The starting design is an 80-residue, four-helix minibinder modelled against the bacterial damage-inducible protein DinB. Its first two helices lie across a largely hydrophobic patch, with the second also passing a cluster of target histidines. The end of the third helix, the following loop and the start of the fourth add further contacts.

Target sequence: MAIKEALLAEYDHEMGTTRKLLERIPEDKLAWKPHDRSMSLGDLSTHLSHLPNWAGPILNDSSYDLSDTPPNPATGTSRAAILDRFDAAVKQARGWMDKGDAEYAARWSLLRGGQEMFSMPRVAAFRSFILNHMIHHRGQLSVYLRLTNVPVPAIYGPSADEG

Starting binder: SDEEAEEMRNFLRMFIEFLRENDPEKYYYFADAVLAYASNFYRAQGGDNEALDAYIDRSLNNGDAEEKLAAFEALLEEMQ

The two are predicted to dock like this:
Amino acid sequence: MAIKEALLAEYDHEMGTTRKLLERIPEDKLAWKPHDRSMSLGDLSTHLSHLPNWAGPILNDSSYDLSDTPPNPATGTSRAAILDRFDAAVKQARGWMDKGDAEYAARWSLLRGGQEMFSMPRVAAFRSFILNHMIHHRGQLSVYLRLTNVPVPAIYGPSADEG
Amino acid sequence: SDEEAEEMRNFLRMFIEFLRENDPEKYYYFADAVLAYASNFYRAQGGDNEALDAYIDRSLNNGDAEEKLAAFEALLEEMQ
């Protein structure tokens, strides 16, 4: 099986799963936090909407320089705006995934001021920076939804509550 | 491997320096991505420190840049 086929199947499943939770965010609670030091519901949802944008530097460039890293994106102001950002990012990233095995196996480098800090295969960067990272924060979002009294689908297998 | 582990330690040293020299509050989305990657690497190399895992997981749930720096430093120390 080509790397792109396995990766795309996982991508479509995981992005669809994340979208199901984003569709449920309570718009009137975007500023709500479970704790003063926690991300707000809006910030967490915005963070999730931004993650697919990593596909651009990972899939289209040979490196990414930390010196060029922009600040965090502005918090989305509505559920619809957050979903629109997510959908656009997911579609754009998907359009770049049609790469050959050699491209996915090629080294991708993190730089600082032009100096290489680390390199890894593109497929590893894609899996870690986008997929694994999103699944972690999606788990956080499911807890936020429960704490704001929004029903959460059993998207993580048996839910923590299925006892 | 030992060589891969040394590369990760060097990367973590440089990334911690980057965060300290910049405004970590502006980069917490990026710091989270790196911390998740490094944590996964640690576990793939056989890391099993449950207290460290819980500490990193708490840091990933948090927007506090100083806690993220502390999690990076704890991970680096564990990997020494």

All structures and binding effects described here are computed, and none has been measured.

The binder's Phe11, Met14, Phe15 and Phe18 cover the target's Leu66, Leu110, Met117 and Phe118, and its Phe30 and Tyr37 extend that nonpolar surface. Binder Tyr29 and Asp32 meet target His47 and His133, respectively. Salt bridges tie binder Glu17 and Glu21 to target Arg112, and binder Asp64 and Glu67 to target Arg37. Each step below makes one or more substitutions in the running best binder.

Step 1 is Ala36Asp, in helix 2, and predicted binding improves. The alanine has no lasting contact with DinB, whereas the aspartate reaches target His133 and hydrogen-bonds to it. A carboxylate is a natural partner for a histidine ring, which plausibly explains the gain. Asp36 is carried forward.

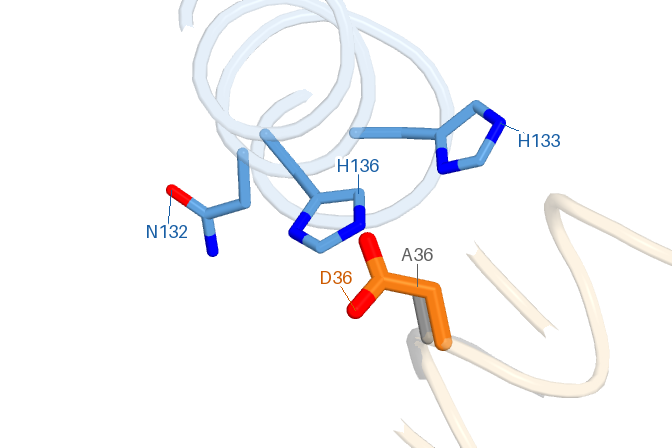
Ala36Asp near target Asn132, His133 and His136, with the old side chain in gray, the new one in orange and target residues in blue. The close-ups each come from a single predicted structure, whose polar contacts are dashed; the text follows the consensus of the predictions, so the two can differ.

Step 2 combines Glu25Leu + Asp32Ser + Tyr37Met + Asp64Trp. In their presence, modelled binding appears greatly diminished. Beforehand, binder Asp64 pairs with target Arg37, Tyr37 lies on the hydrophobic patch, Asp32 grazes the histidines, and Glu25 bonds through its backbone to target Asn72. The variant cannot be placed reliably, so its contacts are unknown. Losing a salt bridge and an aromatic ring could be costly, but no substitution can be singled out. The set is dropped.

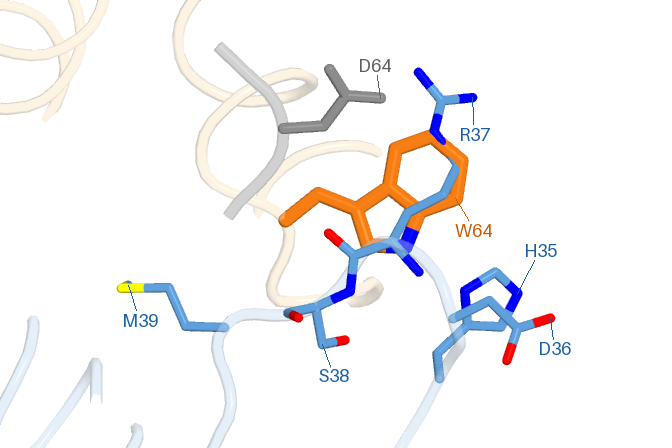
Asp64Trp, overlaid on the earlier design's pose, beside target Arg37, Ser38 and Met39.

Step 3 tries Phe30Leu in helix 2, and its computed effect on binding is neutral. The phenylalanine touches target Trp54, Leu66 and Leu110. Leucine keeps the first two and trades the last for target Thr69, suggesting that this spot does not require an aromatic ring. With nothing gained, Phe30 stays.

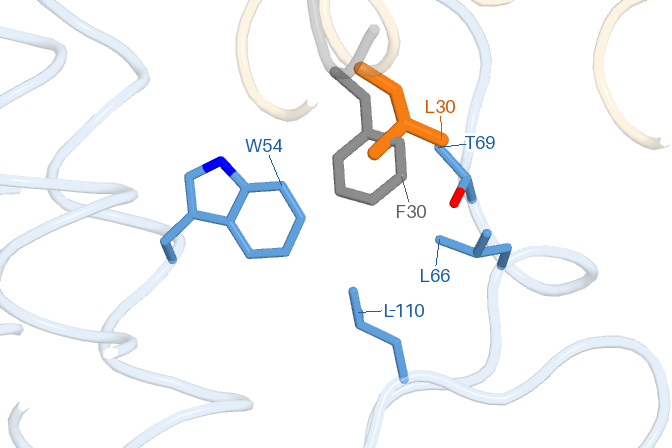
Phe30Leu among target Trp54, Leu66, Thr69 and Leu110.

Step 4 brings Glu7Lys + Asp32Arg + Asp64Leu + Glu67Leu, which the prediction flags as probably far looser than the running best. Binder Glu7 had rested against target Phe118, Asp32 had skimmed the histidines, and Asp64 and Glu67 had formed salt bridges with target Arg37. No dependable pose emerges afterwards. Removing that arginine's partners and pointing a long cation at the histidines are both plausible causes, and none of the set is kept.

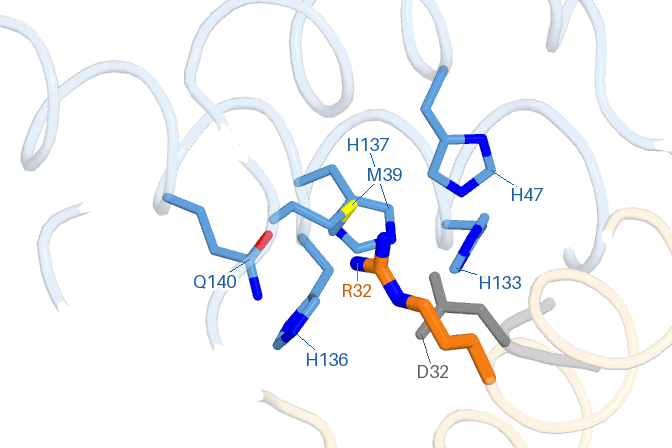
Asp32Arg, superimposed on the earlier pose, with target His47, His133, His136 and His137.

Step 5 is Phe15Met + Tyr29His, and the predicted affinity roughly equals that of the running best. Methionine retains the phenylalanine's contact with target Met117 but not with Leu66. Histidine still meets target His47, while giving up the tyrosine's contacts with target Asn72 and Pro73 and its hydrogen bond to the backbone of target Asp43. Other hydrogen bonds shift too: binder Asp36 lets go of target His133, while binder Lys26 and Tyr27 find the target backbone at Thr69 and Leu66. Gains and losses may cancel, and the pair is not adopted.

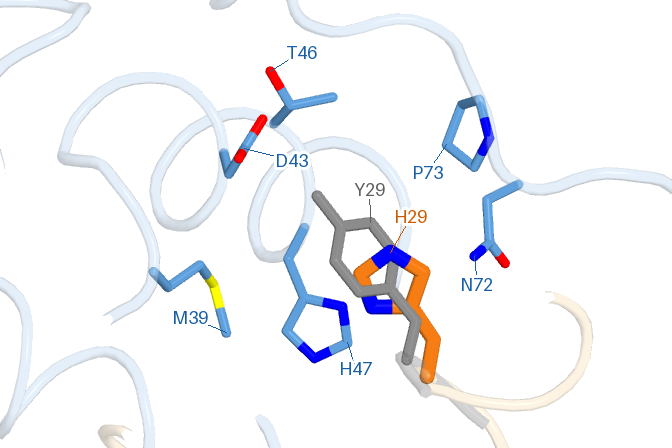
Tyr29His with target Asp43, His47, Asn72 and Pro73.

Step 6 adds Tyr37Ile to helix 2, which is expected to make binding weaker. Tyrosine spans target Phe118, Met120, Ser128 and Phe129, but isoleucine reaches only the last two. The hydrogen bond from binder Asp36 to target His133 also disappears. A short, branched side chain seems unable to cover this broad surface, even though it is hydrophobic. Tyr37 remains.

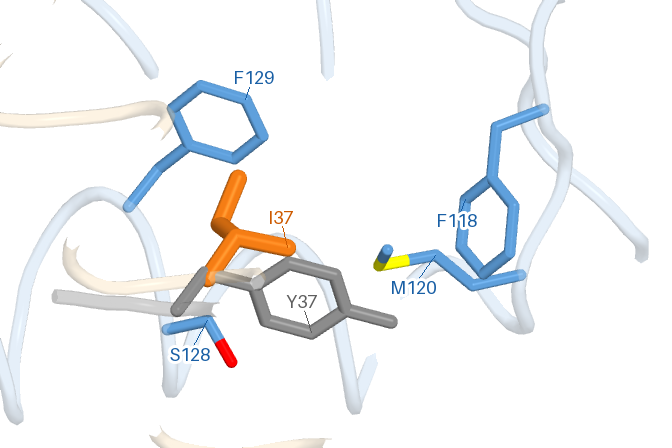
Tyr37Ile facing target Phe118, Met120, Ser128 and Phe129.

In step 7, with Tyr28Lys + Asn61Asp, predicted binding improves. Binder Tyr28 had leaned on target Met39 and Asn72, and the lysine only brushes the latter. In helix 3, Asp61 preserves the asparagine's hydrogen bond to target Gln140 and adds a backbone-to-backbone bond with target Met39. That may help offset the hydrogen bonds that binder Lys26 and Tyr29 lose, although the two substitutions cannot be judged separately. Both are carried forward.

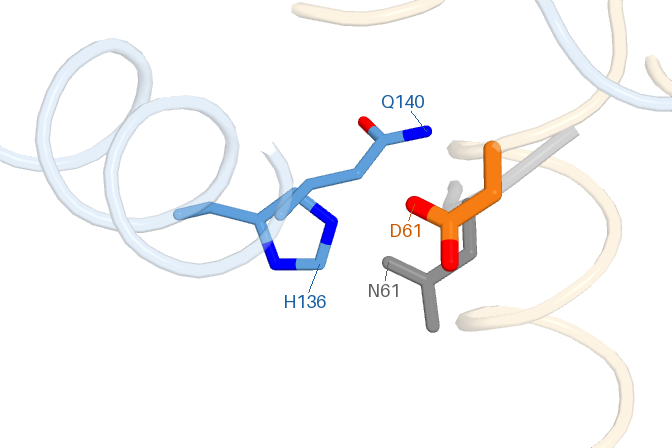
Asn61Asp beside target His136 and Gln140.

Step 8 puts Phe15Asn into helix 1, and modelled binding appears sharply diminished. The phenylalanine lies between target Leu66 and Met117, while the asparagine variant has no trustworthy placement. Since methionine was tolerated here as part of step 5, the likely requirement is a sizeable nonpolar side chain, which a small amide cannot supply. Phe15 is retained.

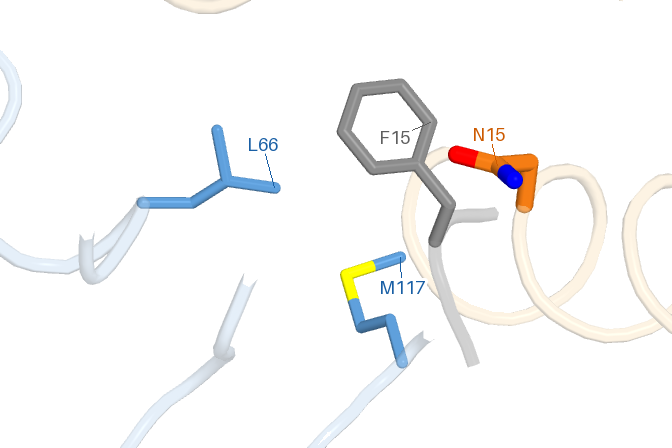
Phe15Asn with target Leu66 and Met117.

Step 9 is Lys26Phe, near the start of helix 2, and its predicted effect is strongly negative. The lysine's contact is a backbone hydrogen bond to target Asn72, which phenylalanine could in principle make too. The variant's position on DinB is uncertain, and the contacts do not explain so large a loss. Lys26 stays.

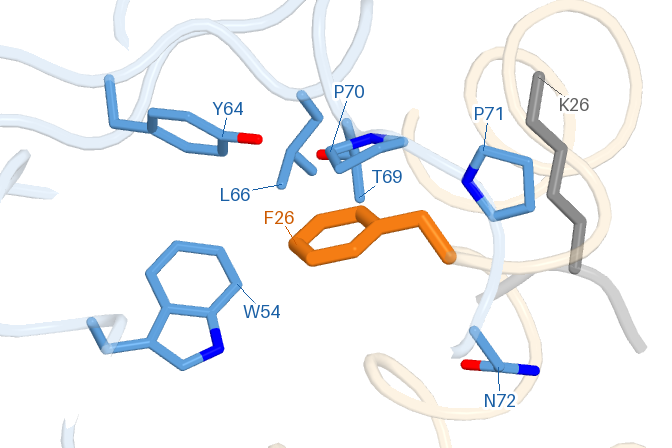
Lys26Phe, placed on the earlier pose, near target Trp54, Leu66, Thr69 and Asn72.

Step 10, Leu60Phe in helix 3, comes out of the computation as probably tighter than the running best. Both side chains sit against target His136, and with phenylalanine the backbone also hydrogen-bonds to target Gln140. Next door, binder Asp61 exchanges target Gln140 for Ser38, and binder Asp36 loses its bond to target His133. The benefit may come from the larger ring against histidine or from this local rearrangement. Phe60 joins the running best.

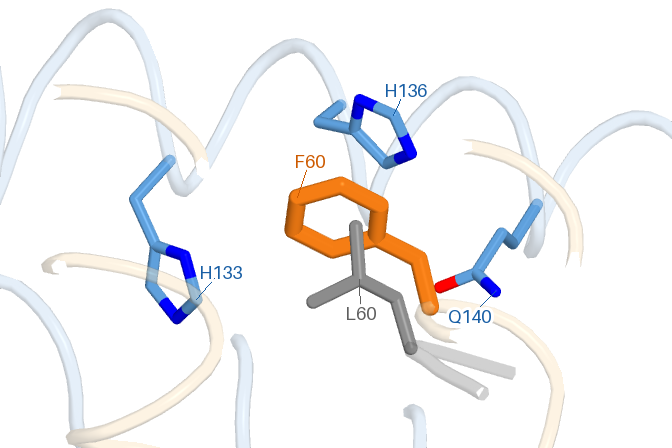
Leu60Phe alongside target His133, His136 and Gln140.

Step 11 makes Arg43Leu in helix 2, and the expected affinity about matches that of the running best. Neither residue holds a persistent contact with DinB, which fits the lack of effect. Elsewhere, binder Asp32 gains contact with target His137, and binder Gly63 loses its backbone bond to target Arg37. The substitution is left behind.

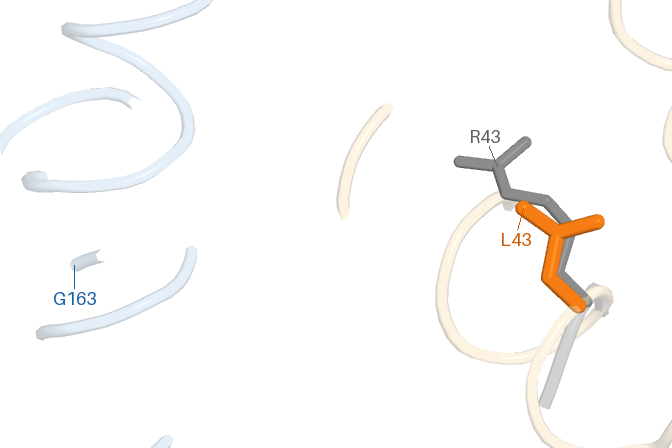
Arg43Leu shown with target Gly163.

Step 12 adds Phe18Tyr to helix 1, which is predicted to make binding much weaker. Either ring contacts target Leu66 and Arg112. Binder Glu17 gains a salt bridge with that arginine, but binder Lys26 and Tyr27 lose their hydrogen bonds to the target backbone. The added hydroxyl may be awkward to accommodate, though the contacts do not account for the size of the drop. Phe18 is kept.

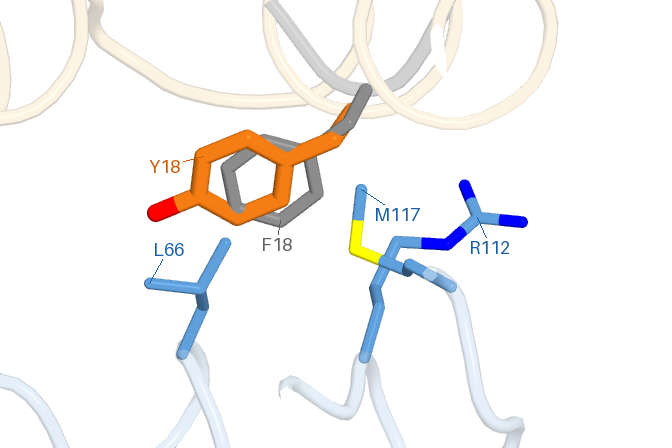
Phe18Tyr near target Leu66, Arg112 and Met117.

Step 13 combines Met14Gln + Phe30Pro + Phe60Leu + Phe72Leu, and predicted binding improves greatly. Gln14 touches target Met117, as the methionine did. Phe30 had contacted target Trp54, Leu66, Leu110 and Phe129, of which proline keeps only Leu66. Position 60 returns to leucine, still against target His136 but without the bond to Gln140. Binder position 72, in helix 4, stays clear of the target.

Meanwhile, binder Asp32 gains a hydrogen bond to target His47, and binder Glu17 a salt bridge with target Arg112. Proline restricts the backbone and might reseat the early part of helix 2 against the histidines, but the credit belongs to the set as a whole. All four are carried forward, including the reversal of step 10.

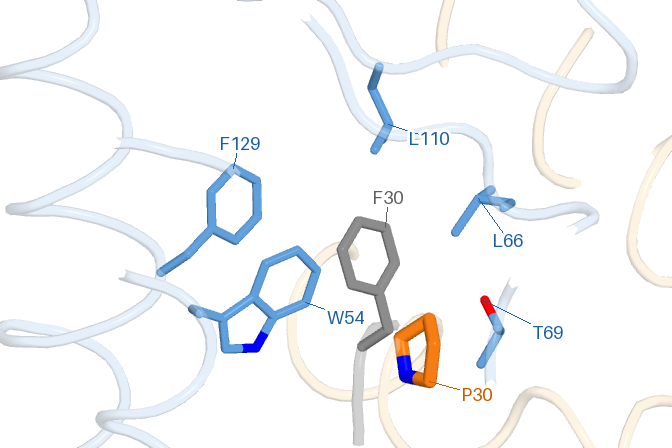
Phe30Pro with target Trp54, Leu66, Leu110 and Phe129.

In step 14, with Phe18Leu present, computed binding appears diminished. Leucine touches the same target residues as phenylalanine, Leu66 and Arg112. Binder Phe15, however, loses target Met117, while binder Tyr27 gains contact with target Leu66. A flat ring may lie against the arginine and support helix 1 better than a smaller aliphatic group does. The leucine is not kept.

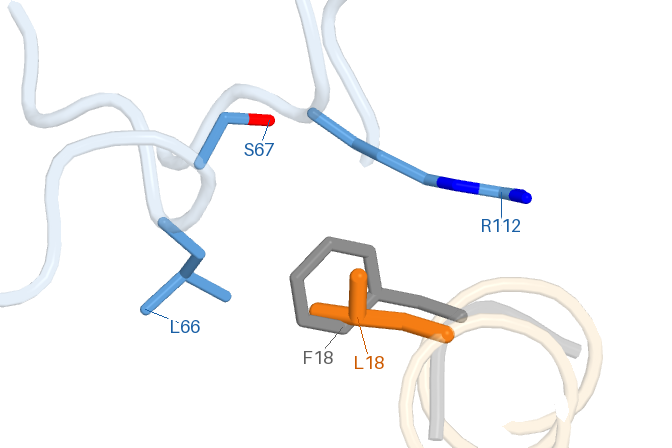
Phe18Leu beside target Leu66, Ser67 and Arg112.

Step 15 is Gln14His, in helix 1, and the modelled effect on binding is neutral. Both polar side chains rest against target Met117, so this position seems to allow some variety. Gln14 stays.

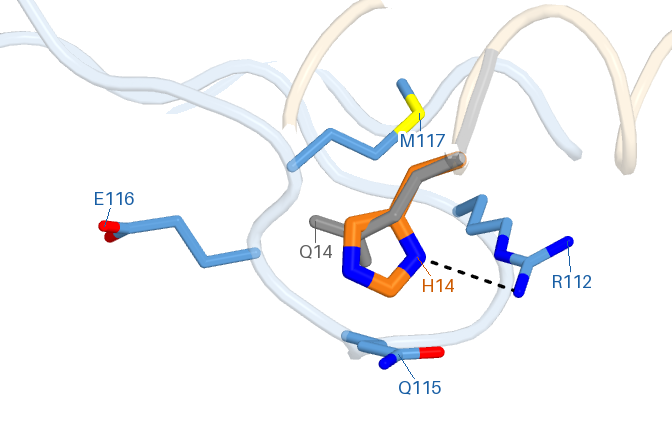
Gln14His near target Arg112, Glu116 and Met117.

Step 16 tries Phe18Asp, flagged in the prediction as probably far looser than the running best. The ring that lay against target Leu66 and Arg112 is gone, and no reliable binding arrangement is found. Aspartate might look like a partner for the arginine, but together with the tyrosine and leucine results, this suggests a preference for a large, wholly nonpolar side chain. Phe18 remains.

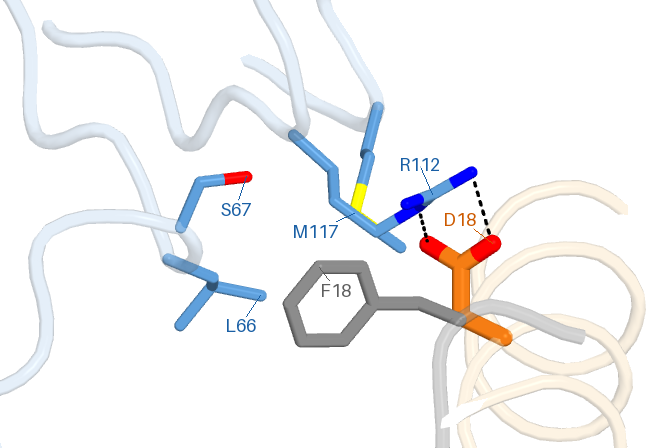
Phe18Asp with target Leu66, Ser67, Arg112 and Met117.

Step 17 pairs Lys26Thr + Tyr29Arg in helix 2, and the predicted affinity trails that of the running best by a wide margin. Lys26 lightly touches target Thr69 and Asn72, and threonine grazes only Thr69. Arg29 keeps the tyrosine's contact with target His47 but loses Asn72. Binder Asp32 also loses its hydrogen bonds to target His47, His133 and His137. A nearby arginine could disturb that network, although the threonine may contribute as well. Neither is adopted.

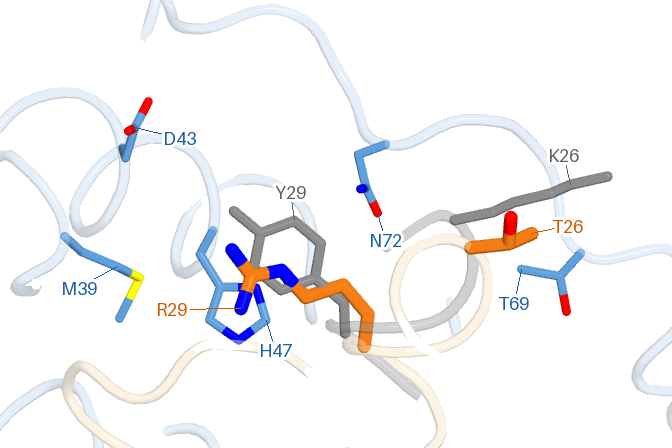
Lys26Thr + Tyr29Arg near target Asp43, His47, Thr69 and Asn72.

The best design overall is the one from step 13, which differs from the start by Met14Gln + Tyr28Lys + Phe30Pro + Ala36Asp + Asn61Asp + Phe72Leu. It is predicted to bind far better than the starting design, and its interface is modelled with confidence.

Final binder: SDEEAEEMRNFLRQFIEFLRENDPEKYKYPADAVLDYASNFYRAQGGDNEALDAYIDRSLDNGDAEEKLAALEALLEEMQ

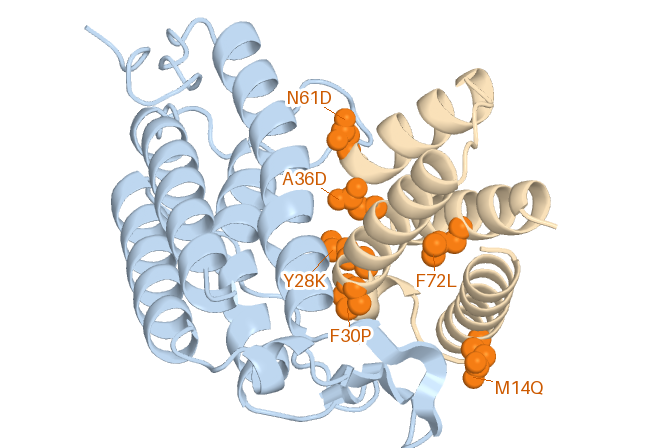
The final complex, with DinB in pale blue, the binder in pale orange and side chains that differ from the start as orange spheres.

Against DinB, the predictions favor broad nonpolar coverage of target Leu66, Leu110, Met117, Phe118, Met120 and Phe129, supplied by binder Phe11, Phe15, Phe18 and Tyr37. Phenylalanine beats every alternative tried at binder position 18, position 15 appears to need hydrophobic bulk, and position 37 benefits from tyrosine's reach.

They also favor acidic residues opposite the target's histidines and arginines. Binder Asp32 and Asp36 engage the cluster of target His47, His133 and His137, and binder Asp61 bonds to target His136 and the Met39 backbone. Binder Glu17 and Glu21 pair with target Arg112, and binder Glu67 with target Arg37. There is more freedom at binder positions 14, 30 and 43. At position 60, phenylalanine is favored as a single change, although the best design carries leucine.

The predictions argue against small polar residues at binder positions 15 and 18, and against phenylalanine at 26. With less certainty, because these substitutions came in groups, they also discourage arginine at 29 or 32 beside the target's histidines, and removal of the acids facing target Arg37.